The starting design is an antibody Fv that sits with loops from both VH and VL against a CENP-V/GFA domain-containing protein from Gammaproteobacteria, mostly along the C-terminal stretch of the sequence shown.

Target: MYASCLCGQVKLVIKTAFISSSICHCQQCQKSHGAASAAYGVALKSEVEWLSGKKRVRKFASSERVRRGFCKDCGTNIYFYHKDHPNHLDIPLAILDTKPNLTPQCHIFVDSKVGWDPILDDLPQHAQSC

Starting design: VH: QVQLVQSGAEVKKPGASVKVSCKASGYTFLQYLLHWVRQAPGQGLEWMGRINPRSGGAKYAPRLQDRVTMTRDTSTSTVYMELSSLRSEDTAVYYCARILGIRPTYWGQGTTVTVSS VL: DVVMTQSPLSLPVTLGQPASISCKSSQSLLLFRAGNNLNWFQQRPGQSPRRLIVEGSKRDSGVPDRFSGSGSGTDFTLKISRVEAEDVGVYYCMQFLQLPFTFGQGTRLEIK

Numbering runs sequentially along each chain. Binder residues carry the prefix VH or VL, and residues without one belong to the target. Every structure and every effect on binding here comes from computational prediction, not from measurement.

CDR-H1 and CDR-H2 lie over P118 and L120, while VH R50 and VH K59 form salt bridges with D122. CDR-H3 reaches V110, H126 and A127. The VL loops gather around P124 and H126, and CDR-L1 extends to a patch that includes S20, H88 and D90. Each variant is made from and compared with the best design so far, called the baseline.

Problem: What does VH Y32H, which puts a smaller ring in CDR-H1, do to the design?

Solution: It is predicted to be beneficial and becomes the baseline. Tyrosine and histidine both only graze L120, and the one change elsewhere is that VL A34 stops resting against C106. These contacts do not explain the gain.

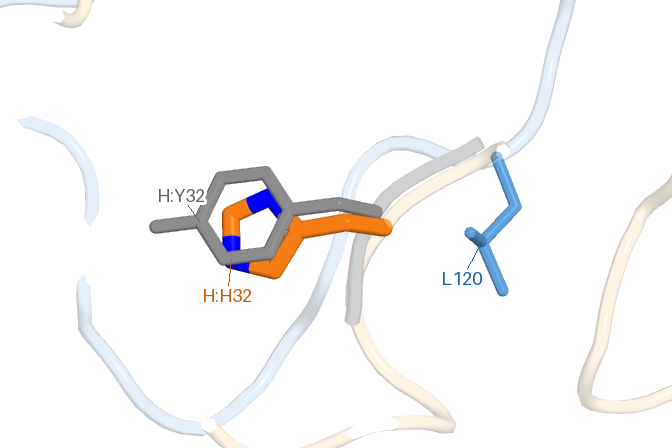
VH Y32H is shown near L120, with the old side chain in gray, the new one in orange and the target in blue. These views use one predicted model apiece and draw its polar contacts as dashes; some don't hold up in repeat predictions, and the text doesn't count them.

Problem: How does VL L99R, which adds a positive charge to CDR-L3, fare?

Solution: This variant outperforms the baseline in silico and is carried forward. Leucine lies against D122 but offers nothing to its charge. Arginine keeps that contact and adds a salt bridge, which probably accounts for the gain. Meanwhile VH K59 gives up its own bridge to D122, and VH I102 gains contact with Q125.

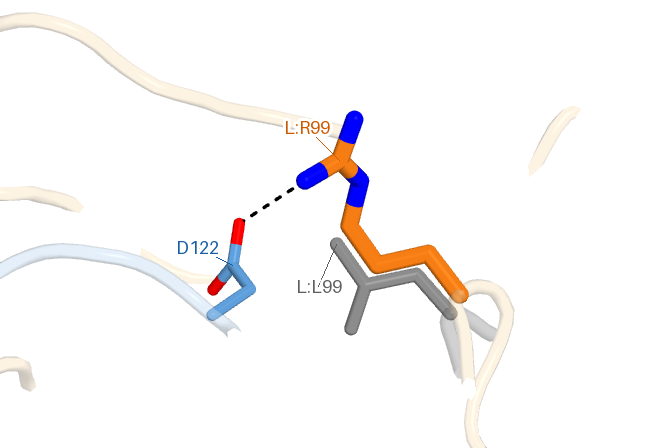
VL L99R is shown with the target's D122.

Problem: What follows from VH L33K, which adds a positive charge to CDR-H1?

Solution: The substitution is predicted to be strongly deleterious and is dropped. The leucine makes a hydrophobic contact with L120, whereas the lysine variant cannot be placed reliably on the target. Although D121 and D122 are nearby, this position seems to need a nonpolar side chain, perhaps because burying a charge against L120 is costly.

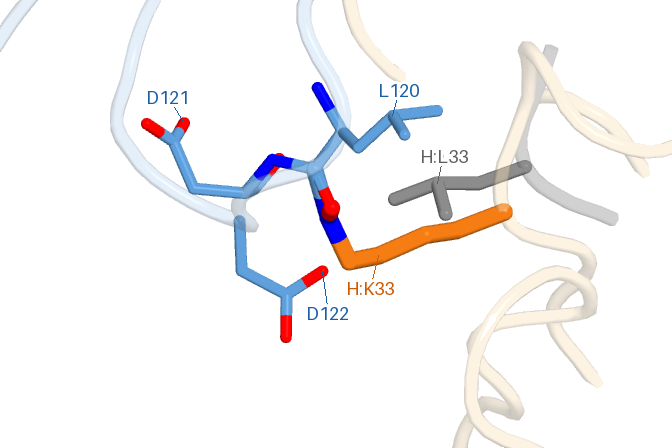
VH L33K is shown with L120, D121 and D122.

Problem: How does CDR-L1 respond to a longer, polar side chain in VL A34Q?

Solution: The variant underperforms badly in silico, so alanine stays. The alanine nestles against H126 and hydrogen-bonds to it through the backbone. With glutamine, no trustworthy arrangement of the complex emerges. A likely reason is that the backbone can approach H126 only when the side chain is small.

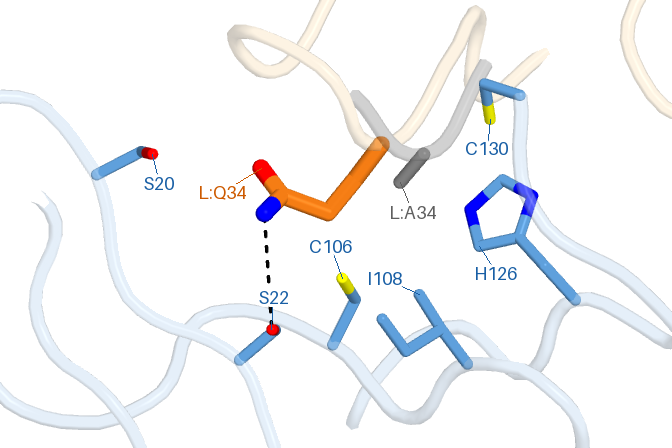
VL A34Q is shown among S20, S22, C106, I108, H126 and C130.

Problem: What is the effect of VL F32Q, which trades an aromatic ring for an amide in the same loop?

Solution: It is predicted to be neutral, and the baseline keeps phenylalanine. The ring rests on S20 and H88, while glutamine only brushes I19 and S20. Since that packing can be lost at no evident cost, it appears to contribute little.

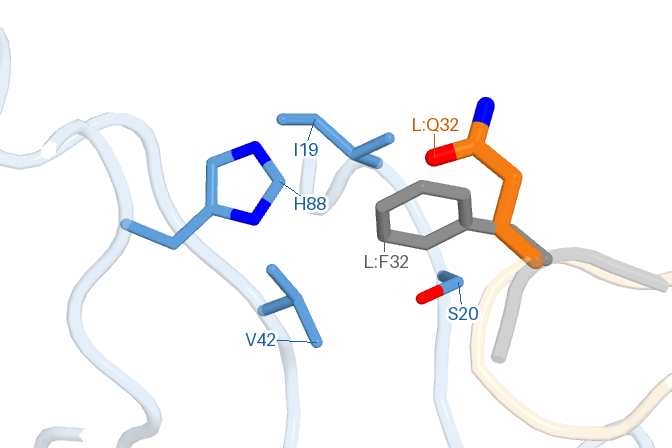
VL F32Q is shown with I19, S20, V42 and H88.

Problem: What happens when VH G101T in CDR-H3 and VL N37T in CDR-L1 are made together?

Solution: The pair outperforms the baseline in silico, and both substitutions are kept. VH T101 hydrogen-bonds to Q125, which glycine hardly reaches. VL T37 stays against P124 but lacks the asparagine's hydrogen bond to H126.

The neighbors shift too. VH R103 gains a hydrogen bond to the backbone of V110, VH L33 meets D122, VL L31 exchanges Q105 for P124, and VH R54 leaves P118. This variant alone cannot show which substitution is responsible for the gain.

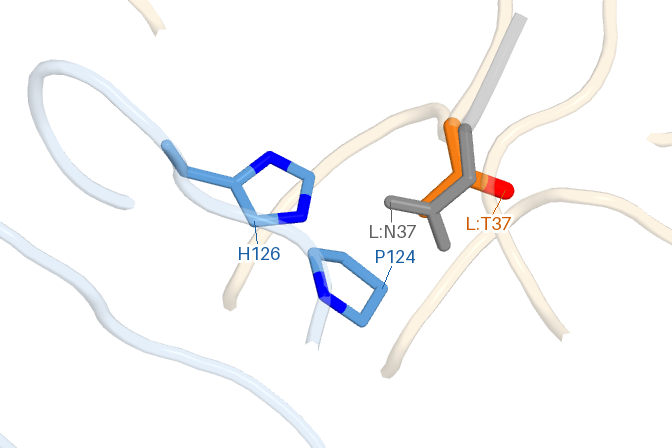
VL N37T is shown with P124 and H126.

Problem: What comes of VL R33Y, which replaces a charged CDR-L1 side chain with an aromatic one?

Solution: A large loss is predicted, and the substitution is set aside as deleterious. The arginine forms a salt bridge with D90, hydrogen-bonds to H88 and lies against V42 and H85, while its backbone pairs with that of C130. The tyrosine variant has no dependable binding geometry. Tyrosine can pack and donate a hydrogen bond, but it cannot balance the charge of D90, which may be the decisive difference.

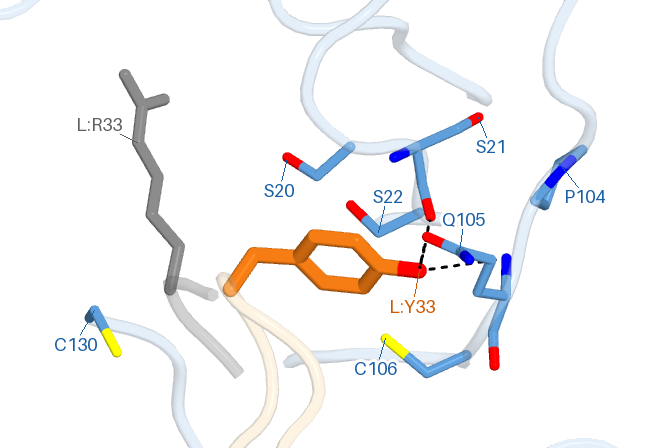
VL R33Y is shown with S20, S21, S22, P104, Q105, C106 and C130.

Problem: How does the design take VL F101N, a change to a small polar residue in CDR-L3?

Solution: It underperforms by a wide margin in silico, and the baseline stands. The phenylalanine sits against D122, and with asparagine the position of the Fv becomes uncertain. The ring may shelter the salt bridges to D122 or support the junction of VH and VL, as residues at this end of CDR-L3 often do.

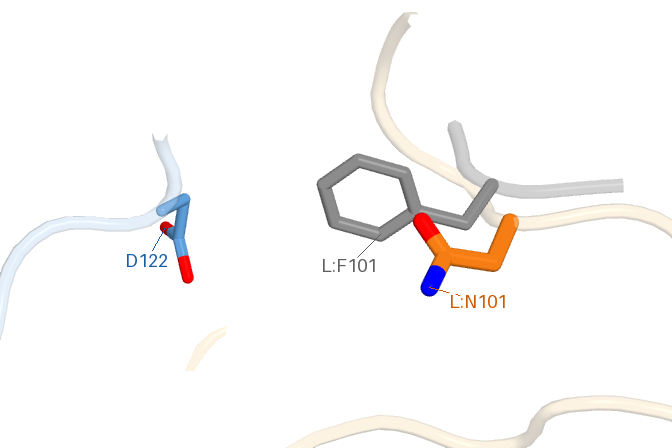
VL F101N is shown beside D122.

Problem: What does VL E55L do by swapping an acid for a hydrophobic residue in CDR-L2?

Solution: It is predicted to be highly deleterious and is not kept. The glutamate lies against H126 and hydrogen-bonds both to that residue and to the backbone of A127. Leucine's side chain can make neither bond, which plausibly explains why the modelled variant finds no convincing fit.

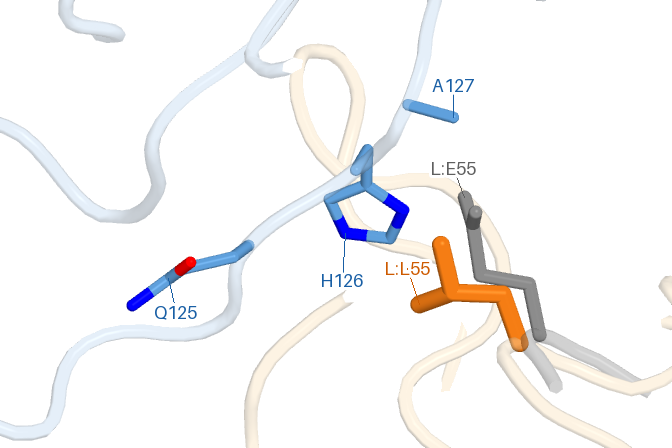
VL E55L is shown with Q125, H126 and A127, the variant overlaid on the baseline's pose.

Problem: Where does VH R50Y, at the start of CDR-H2, leave the design?

Solution: The variant falls far below the baseline in silico, so arginine remains. VH R50 forms a salt bridge with D122, and the tyrosine variant yields no reliable complex. VL R99 is still available to pair with D122, but it apparently cannot stand in for the arginine on VH.

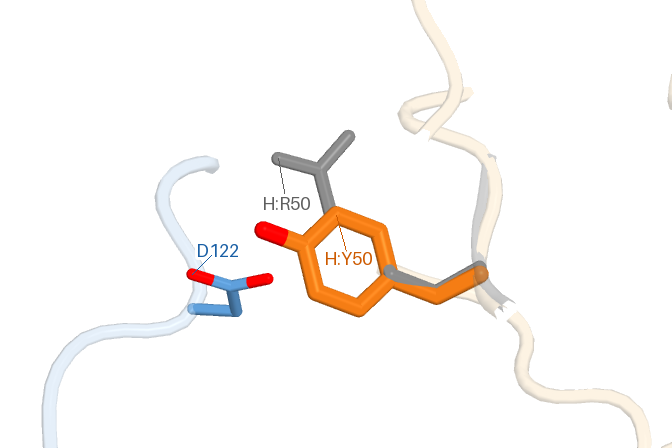
VH R50Y is shown with D122, the variant superimposed on the baseline's pose.

Problem: What is the result of VH N52V, which makes a CDR-H2 position nonpolar?

Solution: The prediction is neutral, and the baseline is unchanged. Asparagine and valine both lean on L120. The position seems to supply modest bulk, with no particular need for the amide.

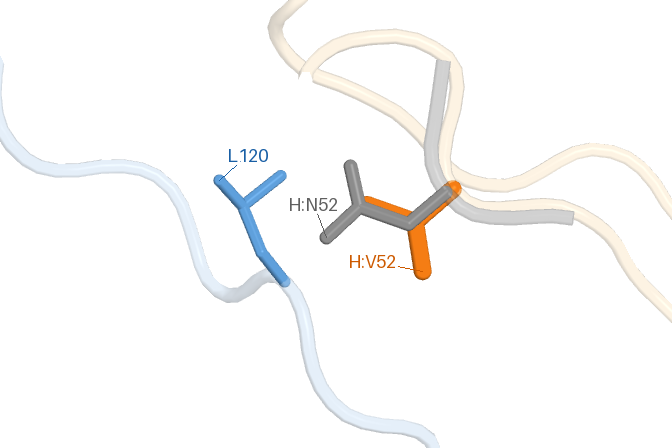
VH N52V is shown beside L120.

Problem: How does VH L100T, a shorter and more polar residue in CDR-H3, compare?

Solution: It underperforms sharply in silico and is discarded. Both side chains merely skim Q125. Nearby, VH T101 moves its hydrogen bond to the backbone of Q125 and settles against that residue, VH L33 picks up D121, and VL E55 loses its bond to the backbone of A127. The direct contact does not explain so large a drop, but these shifts suggest that leucine helps hold the loop and its neighbors in place.

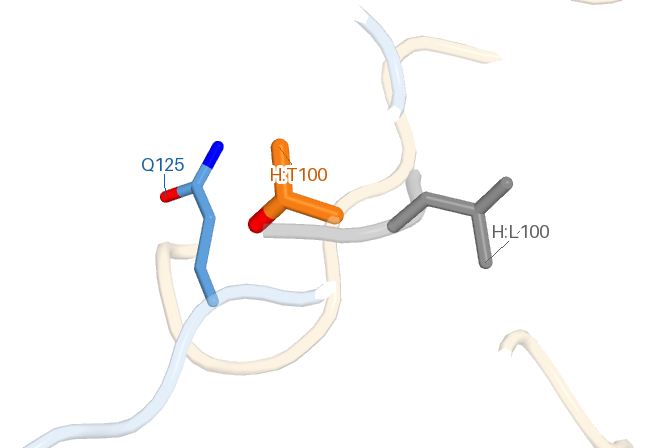
VH L100T is shown near Q125.

Problem: What happens with VH T101G, which restores the glycine, combined with VL T37S?

Solution: Together they are predicted to be neutral, and the baseline retains both threonines. Glycine loses the hydrogen bond to Q125, and serine makes only glancing contact with P124 and H126. VL F96 regains contact with H126, while VH L33 leaves D122, VH I102 leaves Q125 and VH R103 loses its bond to V110.

The hydrogen bond from VH T101 therefore looks dispensable, at least alongside serine. The earlier paired gain may owe more to replacing VL N37 with a small hydroxyl-bearing residue, though neither threonine is tested alone.

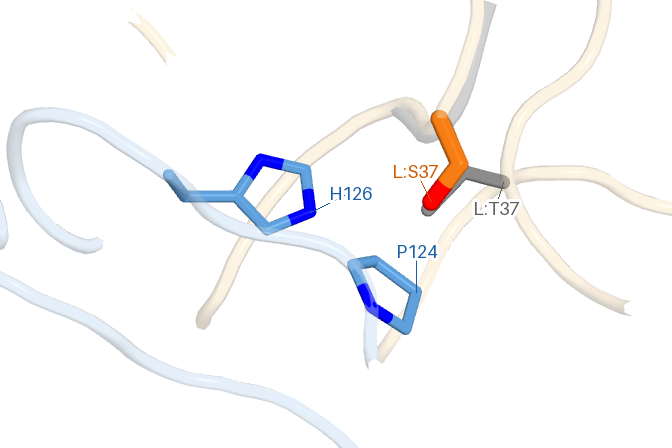
VL T37S is shown with P124 and H126.

Problem: What does a leucine-to-threonine change do in CDR-H1, as VH L30T?

Solution: The variant matches the baseline in silico and is not adopted. Either residue sits at the very edge of contact with L120. Unlike VH L100, this leucine seems to have little supporting role, so the same substitution can fare very differently in another loop.

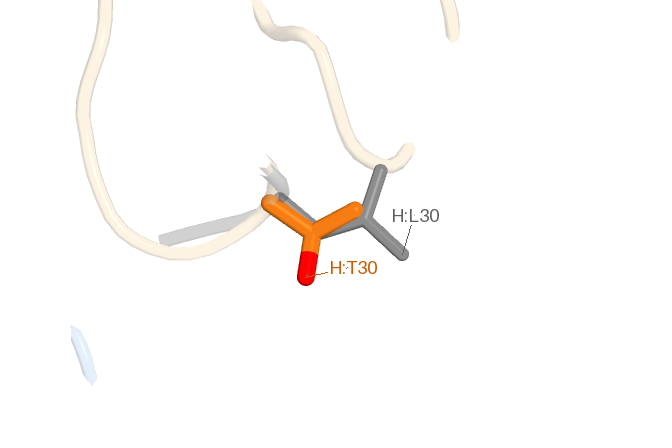
VH L30T is shown with no target residue close enough to be drawn.

Problem: What comes of combining VH I102K in CDR-H3 with VL F96T in CDR-L3?

Solution: The combination is predicted to be severely deleterious, and neither substitution is kept. In the baseline, VH I102 fits against V110, D111, Q125, H126 and A127, and VL F96 covers P124. The variant cannot be positioned with any certainty. Loss of hydrophobic packing is a reasonable explanation, but the damage cannot be assigned to either substitution alone.

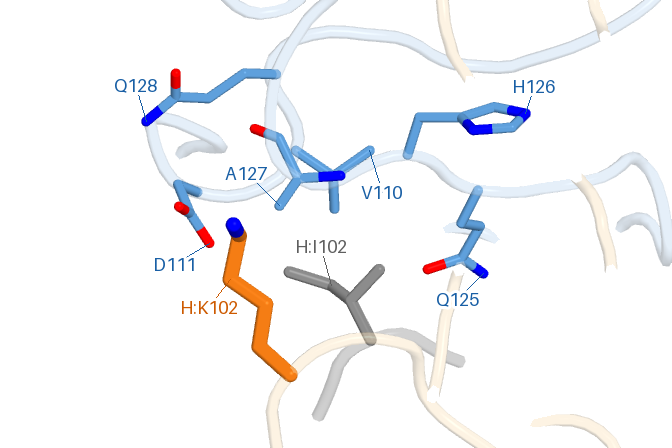
VH I102K is shown with V110, D111, Q125, H126, A127 and Q128, the variant overlaid on the baseline's pose.

The best design overall carries VH Y32H, VH G101T, VL N37T and VL L99R. It far outperforms the starting design in silico, and its interface is predicted with moderate confidence.

Final design: VH: QVQLVQSGAEVKKPGASVKVSCKASGYTFLQHLLHWVRQAPGQGLEWMGRINPRSGGAKYAPRLQDRVTMTRDTSTSTVYMELSSLRSEDTAVYYCARILTIRPTYWGQGTTVTVSS VL: DVVMTQSPLSLPVTLGQPASISCKSSQSLLLFRAGNTLNWFQQRPGQSPRRLIVEGSKRDSGVPDRFSGSGSGTDFTLKISRVEAEDVGVYYCMQFLQRPFTFGQGTRLEIK

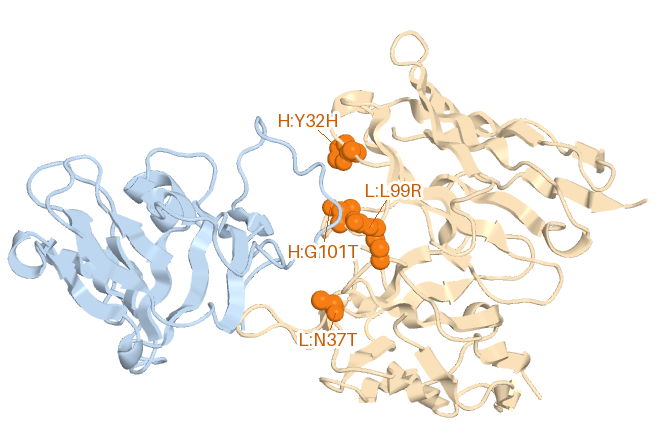
The whole final complex is shown with the target in pale blue, the binder in pale orange and the side chains that differ from the start as orange spheres.

For this target, the predictions favor arginines facing the acidic residues: VL R33 at D90, and both VH R50 and VL R99 at D122. Around H126 and A127, they favor a hydrogen-bonding glutamate at VL 55 and a small residue at VL 34. They also favor hydrophobic side chains at VH L33, VH L100 and VL F101, and at VH I102 and VL F96 taken as a pair. Histidine is preferred to tyrosine at VH 32 for no clear reason, and threonine or serine probably suits VL 37.

VH 30, VH 52 and VL 32 each tolerate the substitution tried. The changes to avoid, by these predictions, are replacing the salt-bridging arginines with tyrosine, putting a charge at VH 33, crowding H126 or removing its glutamate partner, and making the large hydrophobic residues of CDR-H3 and those at VL 96 and VL 101 polar.